Nanobody design against a Lactobacillus phosphoesterase

A phenylalanine in a helical stretch offers its aromatic ring to the binder at this site on a phosphoesterase from an unclassified Lactobacillus. Around it lie leucines, an isoleucine and several polar side chains. All structures and effects described here come from a structure prediction model, and real binding may differ.

The target sequence is: MRILICSDAHGDEAILLDKLNKYPDFDHYFYLGDSELMENNLIFDKFVAVLGNMDYGDFPETVDLKDRGINFFLTHGHLFEVNRNLENLRAEAKKVGADVICFGHTHLLTVQEIDQQLIINPGSISQPRNFIQEKGTYVILEITDTTYQVFCYNRADQLLELPQNPLIFERTK

The starting nanobody is: QVQLQESGGGLVQAGGSLRLSCAASGNIDSLGGVGWYRQAPGKEREFVAAILLGGLEFYADSVKGRFTISRDNAKNTVYLQMNSLKPEDTAVYYCASADEDYWGQGTQVTVSS

Structure prediction before any mutation:
């Protein structure tokens, strides 16, 4: 299973179209809010999108999605105070039995596993909060029978120079 | 209000090692990570290394393989282990939050030849 995860494009429709054209045969496309585009934009025929704090469109605040025994919880995160810490987000995801939590809002790339929850923020594809994330980031999540593999890219489609990329997590179910 | 405090700077011979510490007042988990920056006299401040929330580590090309960033969550402290130090590493080293809103006062590192 391969999943494209983008967030916080803040009006940059062209970069989102570019990634959809580059990765046409993925199983899922997640967009974690703050596109500042209308919900009838054609990119949302592919992207499952959530409402960000800067959005005017009619997007859901959260999405629960299940595929091949994996529970995904998608939200922008602004309703769970993710700028302070992840405790409220993790608590809400636990109530719905989420295995993979995807959020945005902070514009900071985040990948970690806590208590069998894989937590991913792809960062902002257009407006990173610091120059370390170069000119924007996105994530590809590859799920095998035994692993989660998280590929972290810059918007120019180059793997970020991390000590390990992809980041690999063993599945427990 | 979060305060960041650097320590561990000093004078060291070329080829030597130092470990810098960045201690945060209060609970810093909300800052998304910590970065280290340095500024030599007459130069612009430059990025050195960062550790983001979840343990993602970034390094400037000039320090890759010589410097290691790490985090002790129990002490709310980020460390920069600096090995194989060169005179060009001489600078004031600052720690900052990942969003660059909070900065420490800096600690001097001087590498003699």

Residues are numbered sequentially along each chain, without an antibody numbering scheme. The phenylalanine is the target's Phe131. The nanobody meets the site with its framework and its three binding loops, CDR1, CDR2 and CDR3. Every replacement is in the binder, and each design is made from and compared with the best design so far.

Design 1. Glu57Gly removes a CDR2 side chain that rests against the target's Pro163. The predicted effect of Glu57Gly, relative to the starting design, is to reduce binding. The model cannot place this variant reliably, so there are no new contacts to read. Glycine offers nothing to lay against the proline ring and may also loosen the backbone. The starting design stays.

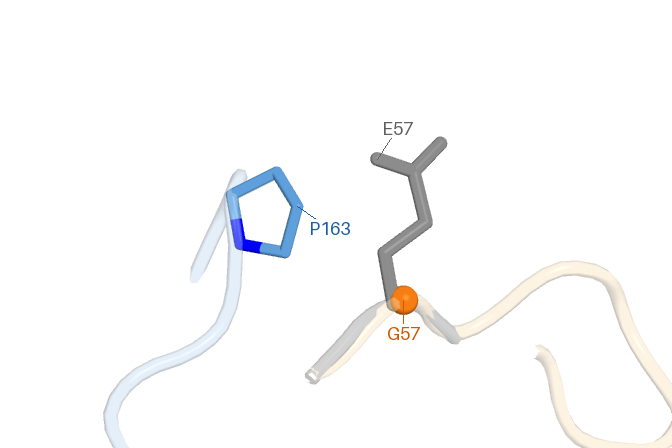
Glu57Gly near the target's Pro163, with the old side chain in gray, the new one in orange and target residues in blue. The close-ups each come from a single predicted structure, whose polar contacts are dashed; the discussion ignores those that don't recur across predictions.

Design 2. Leu56Asn in CDR2 comes with Glu100Val in CDR3. Leu56 nestles among the target's Leu109, Leu162 and Leu167, while Glu100 only grazes Asn130 and Phe131. For this variant, binding is predicted to be worse. No dependable complex emerges, and the pair is dropped. A polar amide is plausibly a poor partner for a cluster of leucines, though Glu100Val may share the responsibility.

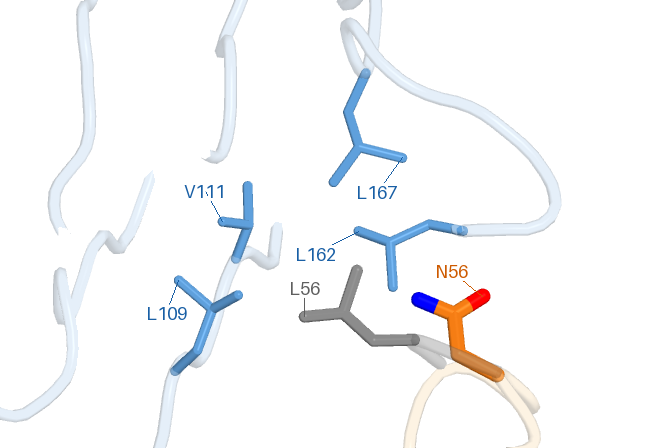
Leu56Asn with the target's Leu109, Val111, Leu162 and Leu167.

Design 3. Ser30Thr in CDR1 joins Gly54Gln and Glu57Leu in CDR2. Ser30 lies against the target's Arg84, Gly54 skims Val111 and Gln112, and Glu57 meets Pro163. The model says these replacements weaken the interface. The binder's placement becomes uncertain and none is kept. Glutamine may crowd a spot that held no side chain, but its effect cannot be separated from the others.

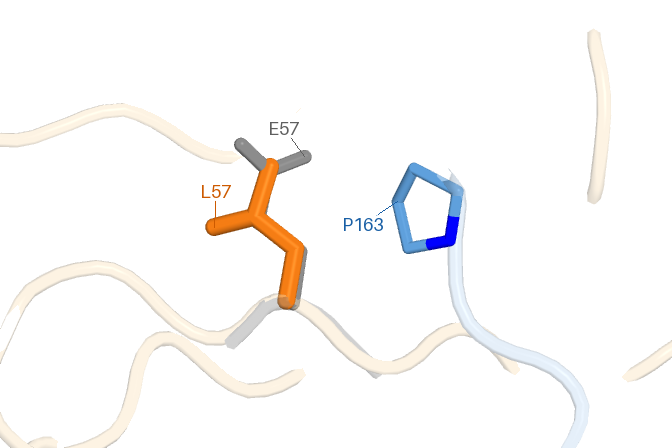
Glu57Leu beside the target's Pro163.

Design 4. Ser30Glu, Gly54Tyr and Leu56Met alter the binder residues facing the target's Arg84, the Val111 and Gln112 strand, and the leucine cluster, respectively. In summary, the prediction is a setback. Glutamate could in principle pair with Arg84, but the model finds no trustworthy arrangement to support that. Tyrosine's bulk at position 54 is one possible cause, and the starting design remains.

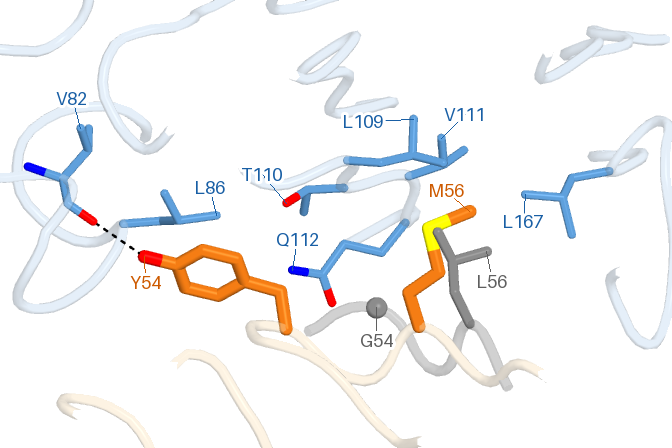
Leu56Met and Gly54Tyr with target residues including Leu109, Val111, Gln112 and Leu167.

Design 5. Phe58Gln replaces a CDR2 ring that packs against the target's Ile132, Leu160 and Leu162. This replacement probably impairs binding, according to the model. The variant has no well-defined position on the target and is discarded. Because the replacement is made alone, the lesson is clearer: this greasy patch seems to need a broad nonpolar surface, which a flexible amide cannot supply.

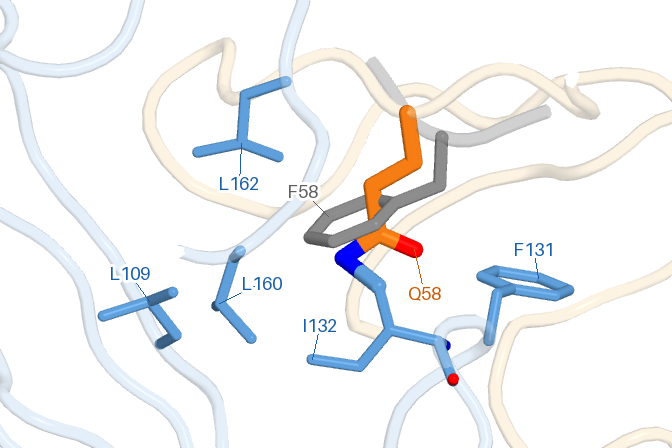
Phe58Gln with the target's Leu109, Phe131, Ile132, Leu160 and Leu162.

Design 6. Leu53Glu and Glu57Leu in CDR2 accompany Asp101Ser in CDR3. Leu53 touches the target's Leu86 and Thr110, Glu57 touches Pro163, and Asp101 has no consistent partner. Under these replacements, predicted binding is worse. The model settles on no convincing complex, so the starting design stands. Pressing a carboxylate against Leu86 could cost it favorable contact with water, though this design does not isolate that effect.

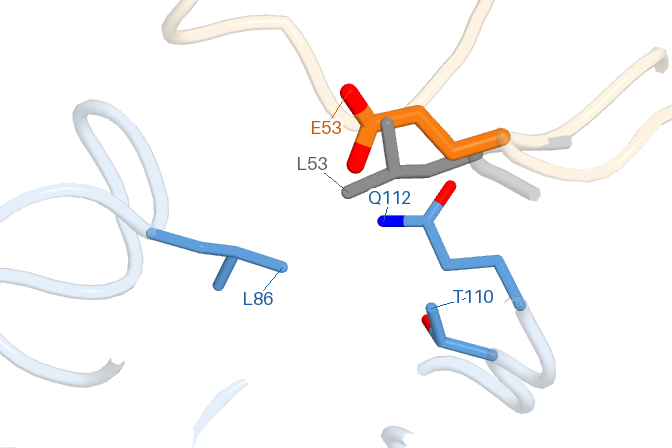
Leu53Glu with the target's Leu86, Thr110 and Gln112.

Design 7. Gly32Leu adds a side chain in CDR1, where glycine hardly reaches the target's Leu108. What Gly32Leu does to predicted binding is improve it. The leucine packs against Asn83, Thr106 and Leu108, apparently filling space that glycine left empty. Elsewhere, the binder's Ala50 and Leu52 gain contact with Phe131, and its Phe47 trades Ile132 for Gln133. Its Leu53 leaves Thr110, and the backbone hydrogen bond from its Ala98 to Asn130 disappears. The added packing seems to outweigh these losses, and this becomes the best design so far.

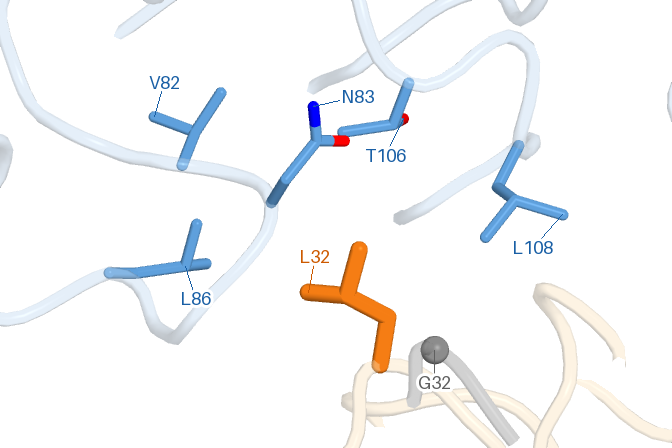
Gly32Leu with the target's Val82, Asn83, Leu86, Thr106 and Leu108.

Design 8. Leu52Ile moves the branch point of a CDR2 side chain that lies against the target's Leu109 and Phe131. For the Leu52Ile variant, the modelled interface binds better. Isoleucine keeps Phe131 and exchanges Leu109 for Thr110, while the binder's framework Tyr37 loses its contact with Phe131. The two residues are the same size and similarly nonpolar, so the gain likely comes from shape. Ile52 is carried forward.

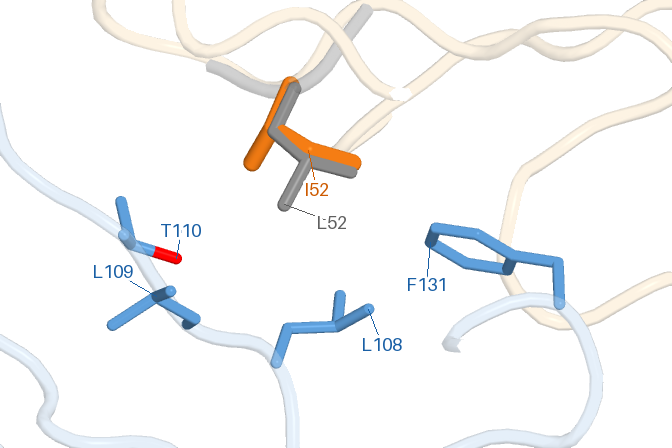
Leu52Ile with the target's Leu108, Leu109, Thr110 and Phe131.

Design 9. Asp29Asn in CDR1 is paired with Ala98Pro in CDR3. Asp29 brushes the target's Asn85, and Ala98 sits against Leu108 and Phe131. The model says the pair strengthens the interface. Asn29 has no lasting target contact, Pro98 keeps alanine's partners, and the binder's Tyr37 returns to Phe131. Proline may stiffen the loop, or removing a charge may help, but neither can be credited alone. Both are kept.

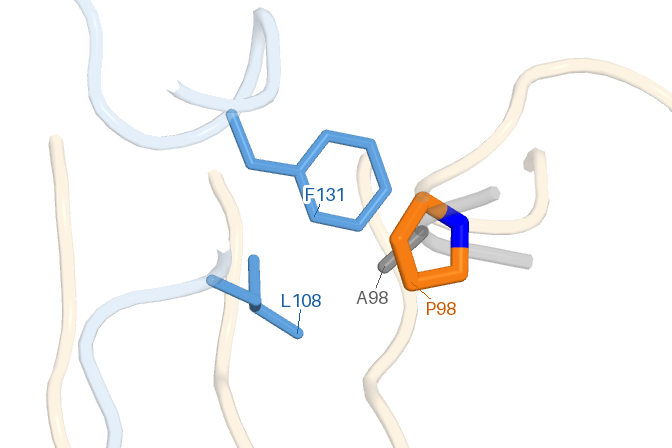
Ala98Pro with the target's Leu108 and Phe131.

Design 10. Ala50Val enlarges a small CDR2 residue that sits directly against the target's Phe131. The computed verdict on Ala50Val is a large setback. The model can no longer position the binder with confidence. Valine adds only two methyl groups, which suggests that the space around the ring is already tight. Ala50 stays.

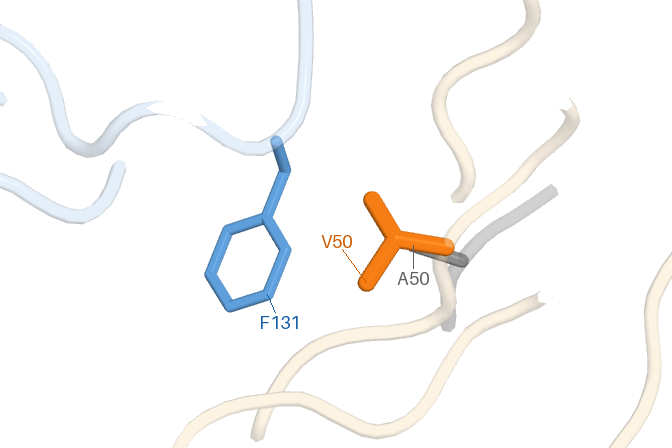
Ala50Val beside the target's Phe131.

Design 11. Val34Met in CDR1 and Glu57Thr in CDR2 come with Pro98Ala, which restores the original CDR3 residue. Val34 lightly touches the target's Phe131, Glu57 rests on Pro163, and Pro98 meets Leu108 and Phe131. Together they probably improve binding, the model suggests. Met34 still only grazes Phe131, Thr57 skims Leu162 and Pro163, and Ala98 keeps proline's partners. The binder's Phe58 now also reaches Phe131, which may help, although the replaced residues' own contacts explain little. Evidently neither Glu57 nor Pro98 is essential, and all three replacements are carried forward.

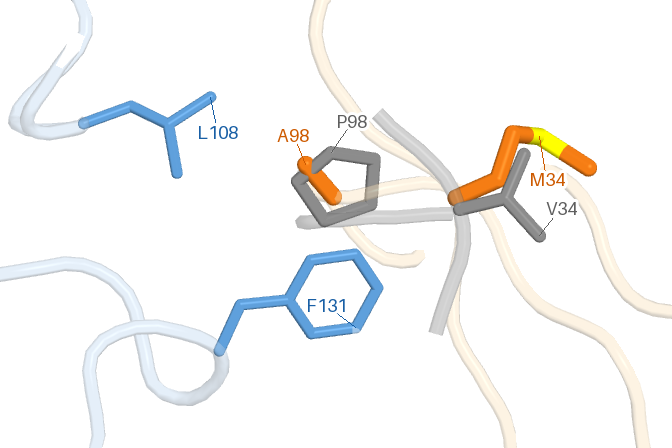
Pro98Ala and Val34Met with the target's Leu108 and Phe131.

Design 12. Gly54Ser adds a small side chain in CDR2, where the binder passes close to the target's Val111 and Gln112. Under Gly54Ser, binding is predicted to be far worse. No reliable complex forms in the model, and glycine is retained. Either there is very little room here, or the loop needs backbone angles that glycine adopts most easily.

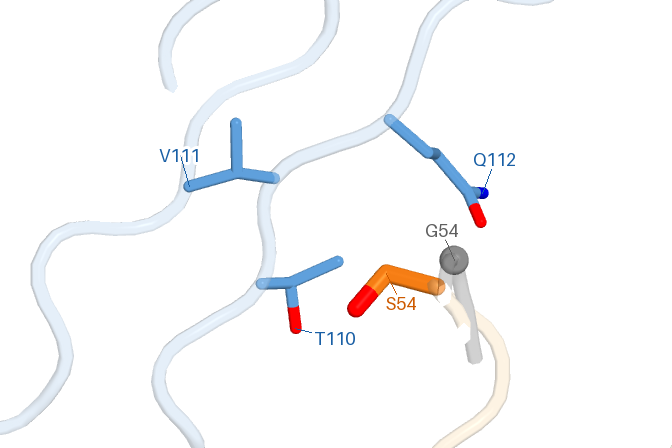
Gly54Ser with the target's Thr110, Val111 and Gln112.

Design 13. Gly54Tyr, this time alone, puts an aromatic ring at the same glancing contact with the target's Val111 and Gln112. Its expected effect on binding is to reduce it greatly. The binder's placement is again unresolved, and Gly54 stays. Serine, tyrosine and, in combination, glutamine have all fared poorly here, which suggests that having a side chain at all is the difficulty.

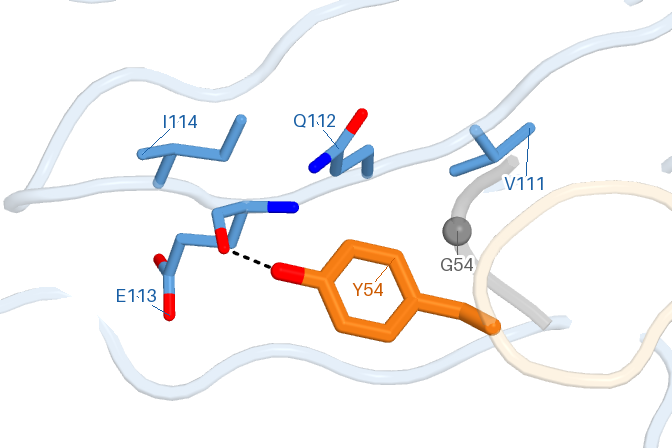
Gly54Tyr with the target's Val111, Gln112, Glu113 and Ile114.

Design 14. Leu32Gln comes with two reversions, Ile52Leu and Thr57Glu. In the best design so far, Leu32 contacts the target's Asn83, Leu86, Thr106 and Leu108, Ile52 contacts Thr110, Phe131 and Ile132, and Thr57 skims Leu162 and Pro163. For this variant, the modelled interface binds far worse. Gln32 retains only Leu108, Leu52 merely brushes Leu109 and Gln133, and Glu57 regains its packing on Pro163. The binder's Tyr37 loses a hydrogen bond to Asn130, and its Asp61 approaches the like-charged Glu161. Thinner packing at positions 32 and 52 is a likely contributor, and nothing is kept.

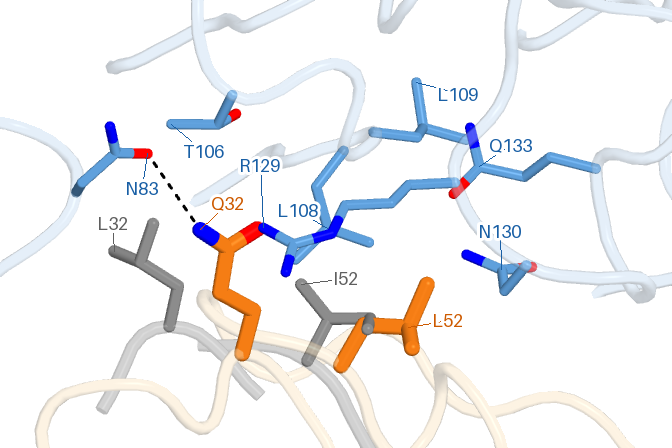
Leu32Gln and Ile52Leu with target residues including Asn83, Thr106, Leu108, Leu109 and Gln133.

Design 15. Leu32His and Leu56Met replace the CDR1 leucine that spans the target's Asn83, Leu86, Thr106 and Leu108, and the CDR2 leucine against Leu109 and Leu167. The model says they greatly weaken the interface. His32 packs against Val82 and Asn83 and hydrogen bonds to the Val82 backbone, but gives up leucine's other partners. Met56 spreads across Leu109, Thr110, Val111, Leu162 and Leu167. Meanwhile, the binder's Tyr37 loses its bond to Asn130, its Phe58 leaves Phe131, and its Asp61 nears Glu161. New contacts apparently do not compensate for disturbing the center of the site, and both leucines stay.

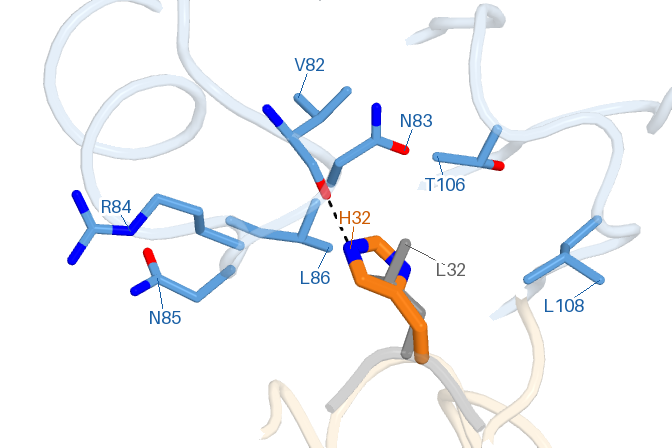
Leu32His with target residues including Val82, Asn83, Leu86, Thr106 and Leu108.

Design 16. Ser30Asp, Leu32Ile and Ile52Leu are made together. Ser30 grazes the target's Arg84 and Asn85, Leu32 fills the space by Asn83, Leu86, Thr106 and Leu108, and Ile52 meets Thr110, Phe131 and Ile132. Overall, the prediction is a large setback. Asp30 lands near the target's negatively charged Glu87, Ile32 holds only Leu108, and Leu52 rests on Leu108 and Phe131. The binder's Tyr37 loses both Asn130 and Phe131. Charge repulsion and poorer fit may each contribute, and the set is dropped.

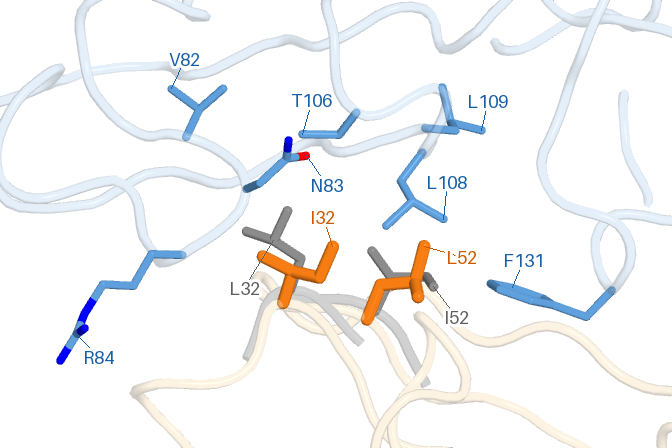
Leu32Ile and Ile52Leu with target residues including Asn83, Thr106, Leu108, Leu109 and Phe131.

Design 17. Ser30Trp and Leu56Trp put large rings where serine skims the target's Arg84 and Asn85 and where leucine packs against Leu109 and Leu167. The pair probably impairs binding severely, by the model's estimate. No credible placement is found and neither is kept. Tryptophan may be too bulky at either position or both.

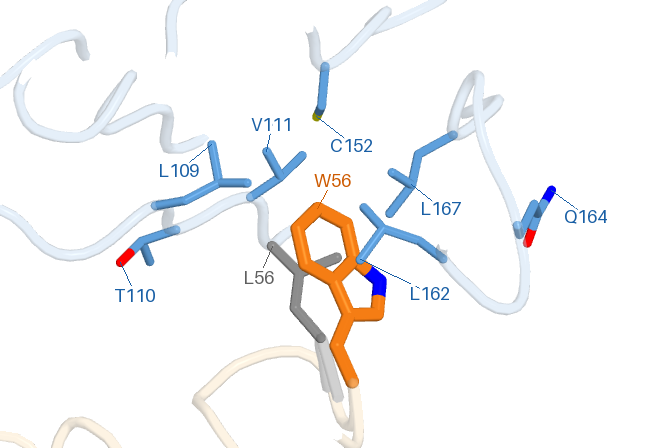
Leu56Trp with target residues including Leu109, Val111, Leu162 and Leu167.

The best design overall is design 11, which carries Asp29Asn, Gly32Leu, Val34Met, Leu52Ile and Glu57Thr. Its interface is modelled with confidence, and it is predicted to bind far better than the starting nanobody.

Its sequence is: QVQLQESGGGLVQAGGSLRLSCAASGNINSLLGMGWYRQAPGKEREFVAAIILGGLTFYADSVKGRFTISRDNAKNTVYLQMNSLKPEDTAVYYCASADEDYWGQGTQVTVSS

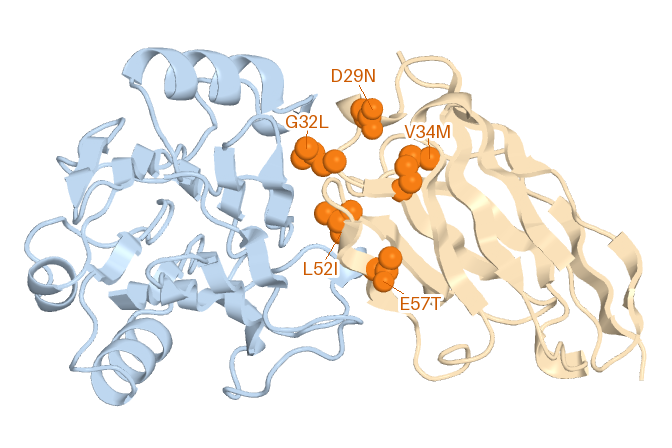
The final complex, with the target in pale blue, the binder in pale orange and side chains that differ from the start as orange spheres.

The predictions favor a close, largely nonpolar enclosure around the target's Phe131, formed by the binder's Tyr37, Phe47, Ala50, Ile52, Phe58 and Ala98. Within it, they favor a small alanine at position 50, isoleucine over leucine at 52, and an aromatic ring at 58 that also covers Ile132 and Leu162. Beside it, Leu32 fills the space by the target's Asn83, Leu86, Thr106 and Leu108, while Leu53 meets Leu86 and Leu56 meets Leu109 and Leu167. The binder's Tyr37 hydrogen bonds to Asn130, and its Lys64 forms a salt bridge with Glu161, although neither residue is replaced in any design.

The clearest things to avoid, in these predictions, are a side chain at position 54, extra bulk at 50, glycine at 57 and a polar amide at 58. Evidence from combined replacements also argues, less firmly, against exchanging the leucines at 32, 53 and 56 or placing an acid at 30. On this target, the model favors nonpolar side chains whose size and branching match the space available.